Fitting a helical minibinder to a sulfur carrier protein

An exposed patch of nonpolar side chains with charged groups at its rim poses a double problem. A binder must cover the oily surface closely enough to displace water, while leaving nearby charges either solvated or paired. The target here, the molybdopterin synthase sulfur carrier subunit from Actinomycetota, presents such a site.

The target sequence is: MSVKVRIFYPELRRLVDSPDEVRVSGATVGECLADLAERYPGAGKLLLDARGHLLPQVYVFVNMESMYKADLARAVTAKDELIIAVLASGG

The starting minibinder, 63 residues long, is: SARERELRRIGRLIDILGLVRRQIRRAEAAIGVSPHAAEDAQIYRDLYSLLSPNVTRRRRALQ

The two are predicted to dock like this:
Amino acid sequence: MSVKVRIFYPELRRLVDSPDEVRVSGATVGECLADLAERYPGAGKLLLDARGHLLPQVYVFVNMESMYKADLARAVTAKDELIIAVLASGG
Amino acid sequence: SARERELRRIGRLIDILGLVRRQIRRAEAAIGVSPHAAEDAQIYRDLYSLLSPNVTRRRRALQ
């Protein structure tokens, strides 16, 4: 089963071939991001630090209804969508 | 309470929309200077359009 990913992170969108048709596999947010990083070289550096934590400026939402920065351990299913954005403040 | 938690979620969404608007303004200001600026501006405008109806809907549900 695959999870749809909606990308609103300009540099990440430029790394993928069909940025509006991205799907990943995983049972949690973190597993989905790891799968994305494996599929697209360079994506991991845009999303995660060396320890596997989400970079501070990177926001991942699970469906528009939850609308908070995702906990990487949060469970996801094929009915969910991930929304990835970069929202650098002050920078 | 459930209502207080929902109000906090709405507040976070409003804060996020503010950050998105700032990114839009930054990208628009870079048009003609940065080669991807117009495209980046559109990406952030699309994100804003995706998120903003959710704020309206959630606020109405609390009425």

The target's strands supply F8, F61, I83 and A85, its loops add M64, M67 and L87, and a helix carries P10, R13 and R14. The binder meets this surface with two helices. Each design below makes one or more substitutions in the best sequence so far, called the current lead, and is compared with it. All structures and binding effects are model predictions, so experiments might show something different.

The first design makes L47->F in the binder's second helix, where leucine rests against target F8. It comes out ahead in the prediction and becomes the current lead. The phenylalanine keeps F8 and also reaches target F61 and A85, suggesting that the larger ring covers the nonpolar strand surface more fully. The gain comes despite some losses elsewhere, including a hydrogen bond from binder Y44 to the backbone of target V86.

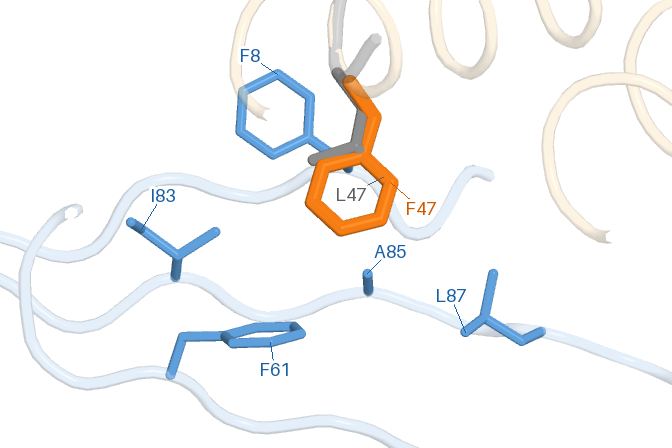
Binder L47->F, with the old side chain in gray, the new one in orange, and target F8, F61, I83, A85 and L87 in blue. Only one of the repeated predictions is pictured each time, with dashes for its possible hydrogen bonds; a bond that most other predictions lack is treated as absent in the text.

In the first helix, R26->Q replaces an arginine that only grazes target A88. Predicted binding is about the same, and the substitution is not kept. Glutamine makes no lasting contact with the target, so this position seems to contribute little with either residue.

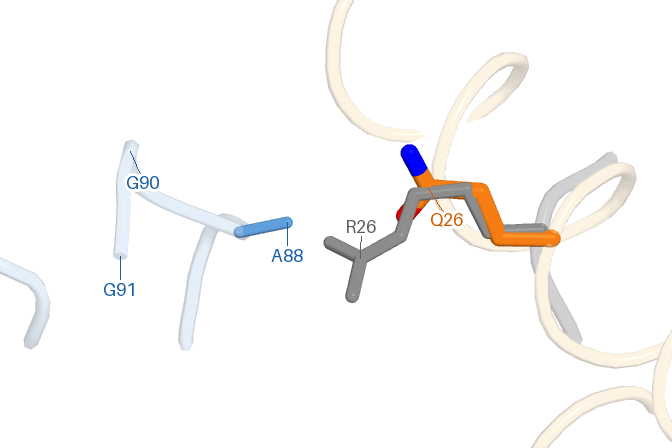
Binder R26->Q, shown with target A88, G90 and G91.

The substitution E39->L removes a glutamate in the second helix that forms a salt bridge with target R14. The change is predicted to be harmless, though it brings no gain, and the current lead stands. Leucine finds no steady partner. An exposed ion pair often earns little more than it costs in lost hydration, which may be the case here.

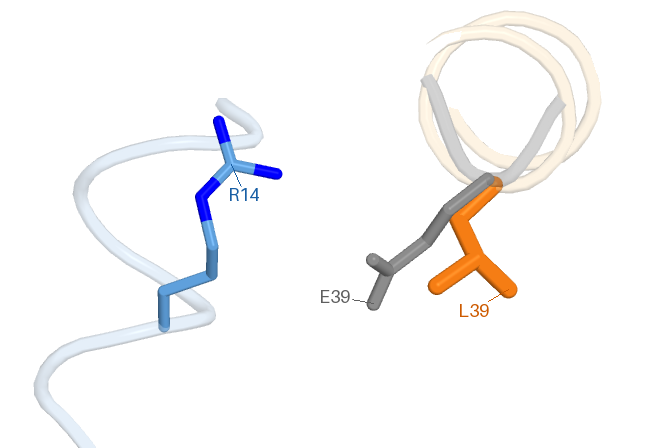
Binder E39->L beside target R14.

The next design combines I16->M, H36->E and L50->M. Binder I16, in the first helix, touches target L87; in the second helix, H36 lies against target R14, and L50 against R6, F8, M64 and I83. The combination comes out level in the prediction and is set aside. M16 adds target F61, E36 stays against R14 without forming a salt bridge, and M50 loses only R6. Flexible methionine plausibly stands in for both branched residues, although opposing effects could be cancelling.

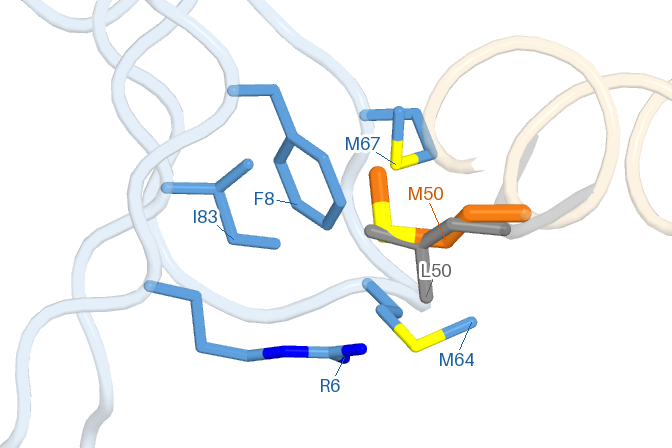
Binder L50->M among target R6, F8, M64, M67 and I83.

With D40->W, tryptophan replaces a second-helix aspartate that sits against target P10 and pairs with the charge of R14. Predicted binding is much weaker, so the aspartate stays. Tryptophan still touches P10 but cannot make the salt bridge, and contacts shift elsewhere, with binder I16 leaving target L87 and binder D46 leaving F8. The lost charge, the added bulk or both may be responsible.

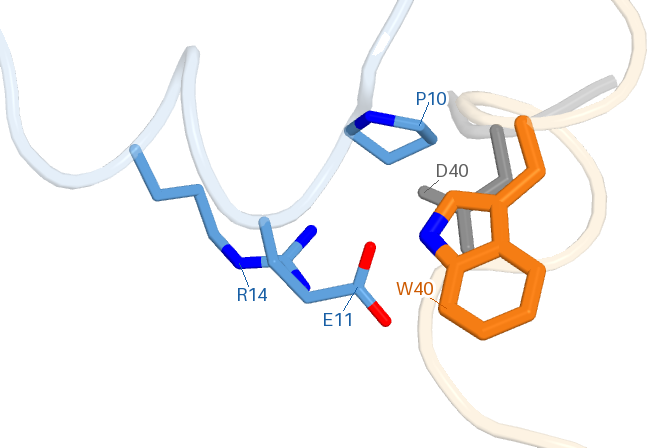
Binder D40->W, shown with target P10, E11 and R14.

The substitution F47->V puts a small branched side chain in place of the ring that contacts target F8, F61 and A85. This design falls far behind in the prediction and is dropped. Valine reaches only F8, and binder L50 loses touch with target R6. Nonpolar character alone is apparently insufficient at position 47, where the side chain also needs the size to span the strand surface.

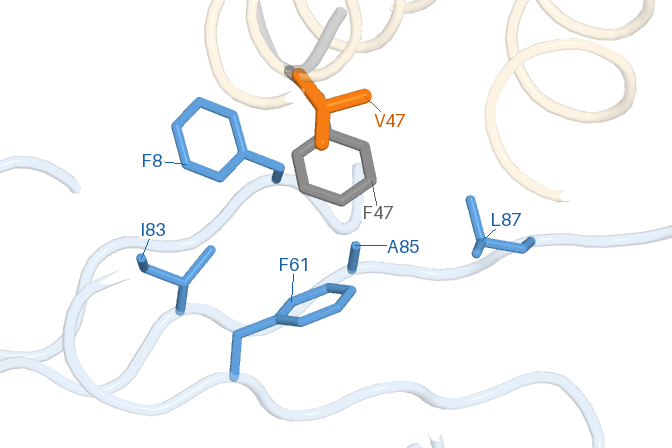
Binder F47->V among target F8, F61, I83, A85 and L87.

Toward the end of the second helix, R57->K alters a residue with no stable hold on the target. The prediction is essentially unchanged, and the current lead keeps its arginine. Lysine likewise makes no steady contact, and an exchange that preserves charge at such a position probably has little to disturb.

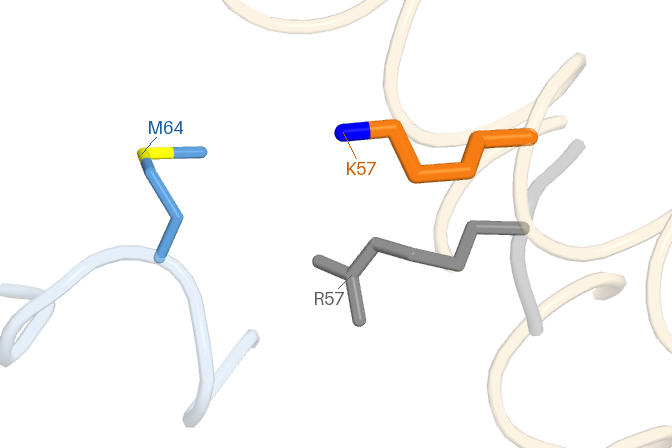
Binder R57->K, shown with target M64.

On its own, H36->N replaces the histidine lying against target R14. It is predicted to be neutral and is not carried forward. Asparagine keeps the contact, while binder R58 loses a hydrogen bond to the backbone of target E65. Together with the earlier glutamate, this suggests that touching R14 from here does not require a histidine ring.

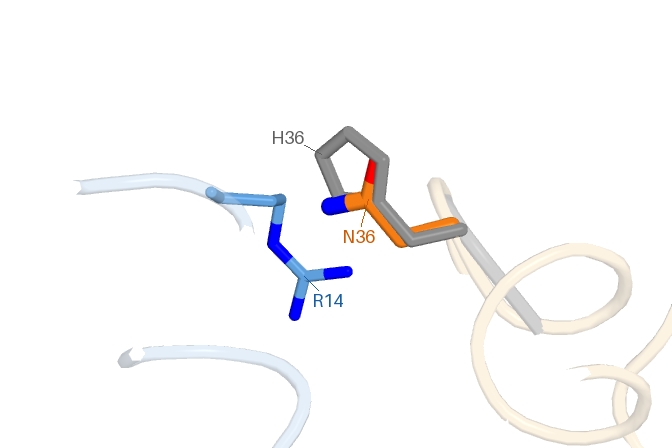
Binder H36->N beside target R14.

Back in the first helix, L13->V shortens a side chain that leans on target M67. Predicted binding is neither stronger nor weaker, and leucine is retained. Valine still reaches M67. Elsewhere, binder R26 and R58 gain polar contacts with target G91 and E65, respectively, while binder F47 and L50 lose some packing, and these shifts may offset one another.

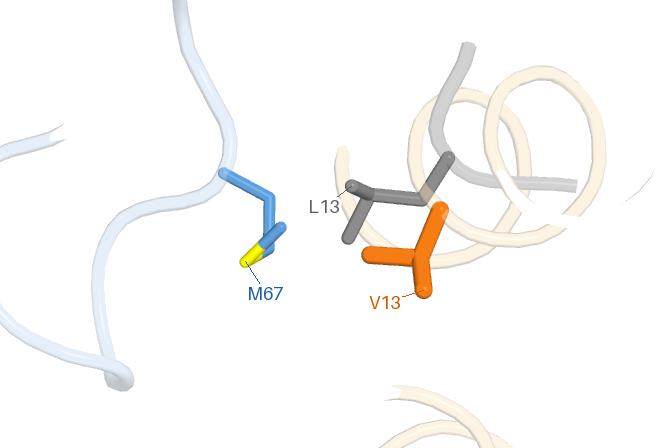
Binder L13->V beside target M67.

Another design changes the second helix with H36->V, D46->M and L50->H. In the current lead, H36 touches target R14, D46 touches F8, and L50 sits among R6, F8, M64 and I83. The set is predicted to be very harmful and is discarded. No reliable bound arrangement emerges, so there are no new contacts to interpret. Placing polar histidine in the largely nonpolar surroundings of position 50 is a plausible cause, but its effect cannot be separated from those of the other two substitutions.

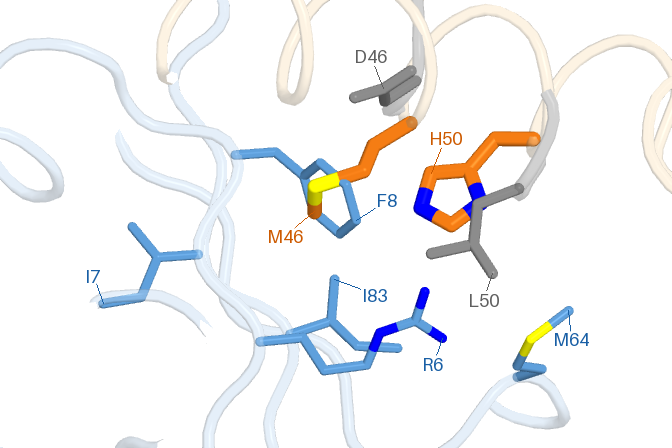
Binder L50->H and D46->M, laid onto the earlier design's pose, with target R6, I7, F8, M64 and I83.

The substitution I43->A trims a second-helix isoleucine that contacts target F8, P10 and R13. The design roughly ties with the current lead in the prediction and does not replace it. Alanine retains only P10, but binder F47 now reaches target I83 and binder E39 settles against R14. These adjustments may compensate, or the isoleucine's extra contacts may simply be worth little.

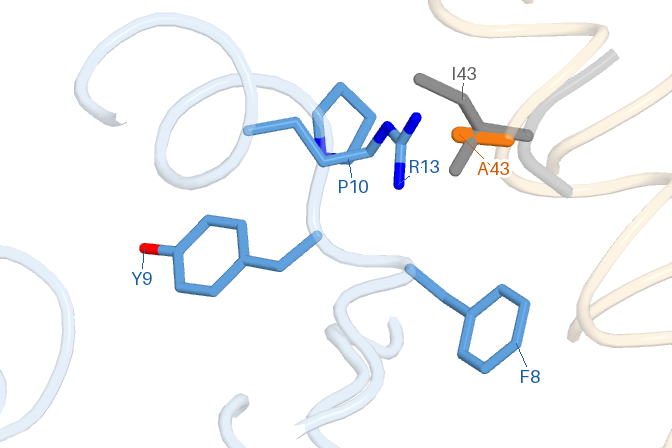
Binder I43->A, shown with target F8, Y9, P10 and R13.

With I16->W, a large aromatic residue takes the place of the isoleucine touching target L87. Predicted binding barely moves, so isoleucine remains. Tryptophan spreads across target F61, M67 and L87, while binder L19 gains target S89 and binder Q23 loses its packing against L87. As with methionine, position 16 appears to have room for a larger nonpolar group without profiting from it.

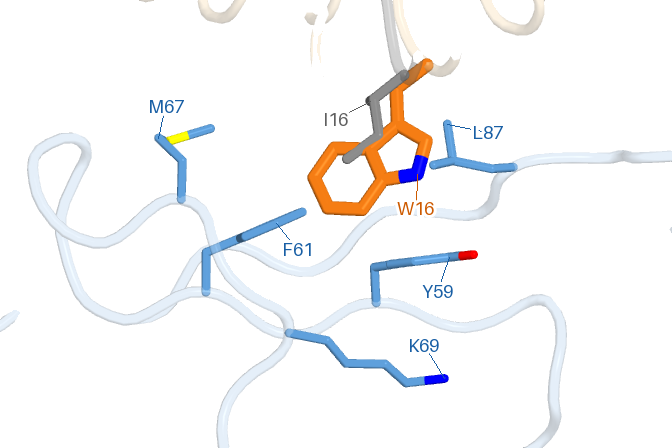
Binder I16->W among target Y59, F61, M67, K69 and L87.

One helical turn away, R12->Y changes an arginine that lies along target Y68. This is predicted to make no real difference, and it is not adopted. Tyrosine also rests on Y68, although binder F47 and L50 lose target F61 and I83, respectively. Either side chain seems able to offer Y68 an adequate surface.

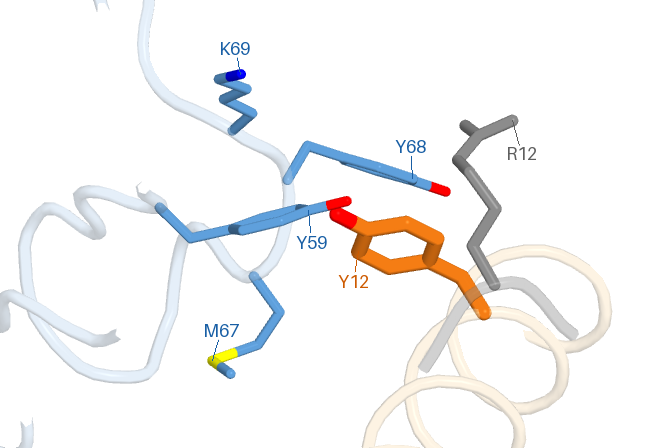
Binder R12->Y, shown with target Y59, M67, Y68 and K69.

The substitutions Q23->N, S34->D and R59->L arrive together. Binder Q23, in the first helix, hydrogen-bonds to the backbone of target V86 and touches L87, whereas S34 in the loop and R59 in the second helix have no steady target partners. Predicted binding is stronger, and all three pass into the current lead. The shorter N23 keeps L87 and moves its hydrogen bond to the backbone of target A88. Binder L19 and V20 now meet L87, and L19 also meets target S89. D34 and L59 still make no steady contact. A closer fit along this target loop could explain the gain, but no design isolates N23, and the other two substitutions alter the binder's charge.

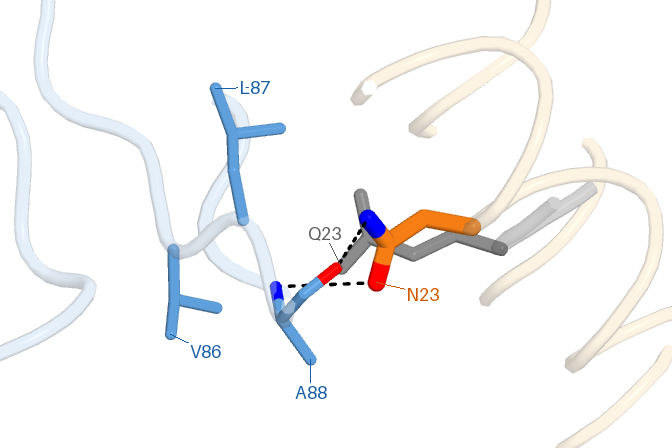
Binder Q23->N beside target V86, L87 and A88.

The substitution E39->Q takes the charge from the glutamate paired with target R14 while preserving its shape. The design comes out even in the prediction, and glutamate stays. Glutamine forms a hydrogen bond to R14 in place of the salt bridge. Since leucine is also tolerated, the charge at position 39 appears dispensable.

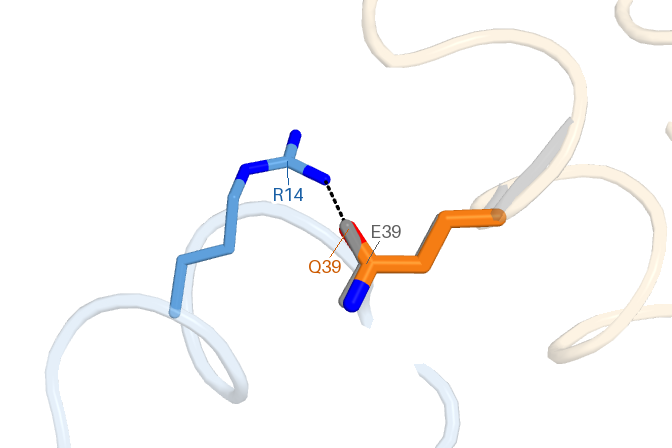
Binder E39->Q beside target R14.

In the first helix, R22->I replaces an arginine that just brushes target S89. The substitution is predicted to be helpful and joins the current lead. Isoleucine itself only skims target A88, while farther along the helix binder R12 and I16 gain contact with target M67. The local contacts do not explain the improvement; a small change in how the helix sits is one possibility.

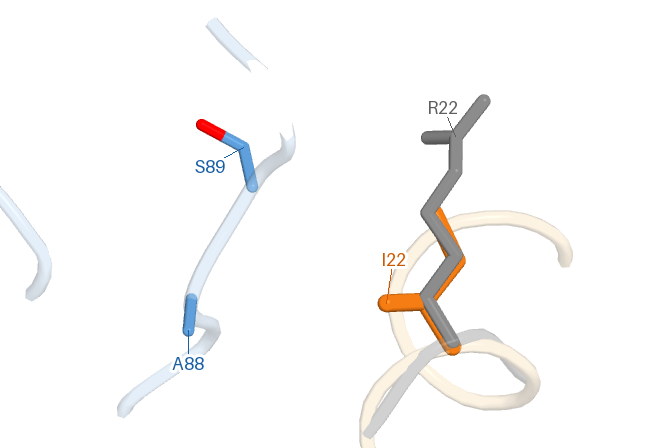
Binder R22->I, shown with target A88 and S89.

With F47->H, a smaller and more polar ring replaces the phenylalanine, which by now contacts target F8, I83, A85 and L87. Predicted binding is weaker, and phenylalanine is kept. Histidine holds only F8, and contacts along the binder's first helix rearrange. Read alongside leucine and valine, this suggests that the position needs both size and nonpolar character, and that aromaticity alone is not enough.

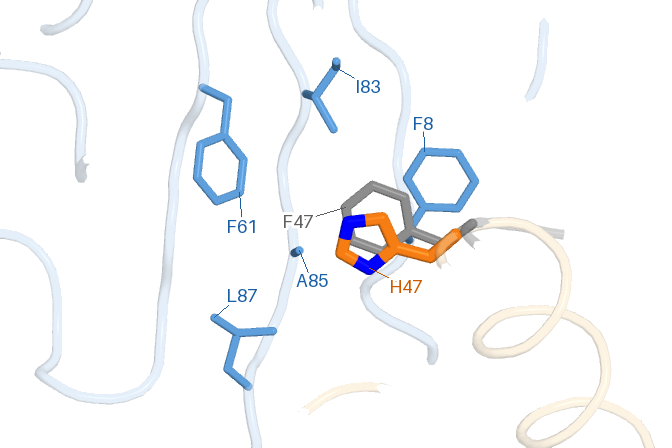
Binder F47->H among target F8, F61, I83, A85 and L87.

The best design overall carries L47->F, Q23->N, S34->D, R59->L and R22->I. It comes out far ahead of the starting binder in the prediction, and its interface is modelled with confidence.

Its sequence is: SARERELRRIGRLIDILGLVRINIRRAEAAIGVDPHAAEDAQIYRDFYSLLSPNVTRRLRALQ

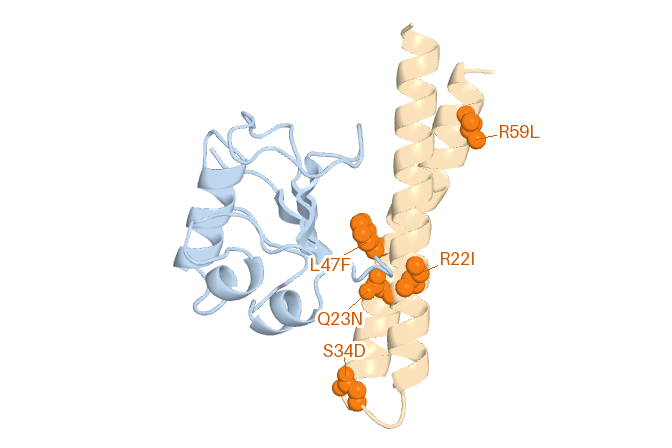
The whole final complex, with the target in pale blue, the binder in pale orange, and side chains that differ from the start as orange spheres.

For this target, the predictions most clearly favor a large nonpolar ring at binder position 47, covering target F8, I83, A85 and L87. Binder L13, I16, Y44, L50 and L51 extend that packing toward target P10, F61, M64 and M67. Of these, positions 13, 16 and 50 accept the other nonpolar residues tried, while 44 and 51 are untested. At the charged rim, the predictions favor keeping the small acidic D40 against target R14, whereas binder positions 36, 39 and 43 are more forgiving. Along the target loop from L87 to S89, they favor isoleucine at binder position 22 and a short amide at 23 that bonds to the backbone, the latter tested only together with D34 and L59.

The changes to avoid, on the same computed evidence, are a small or polar residue at position 47, a bulky uncharged one at 40, and the combination of V36, M46 and H50.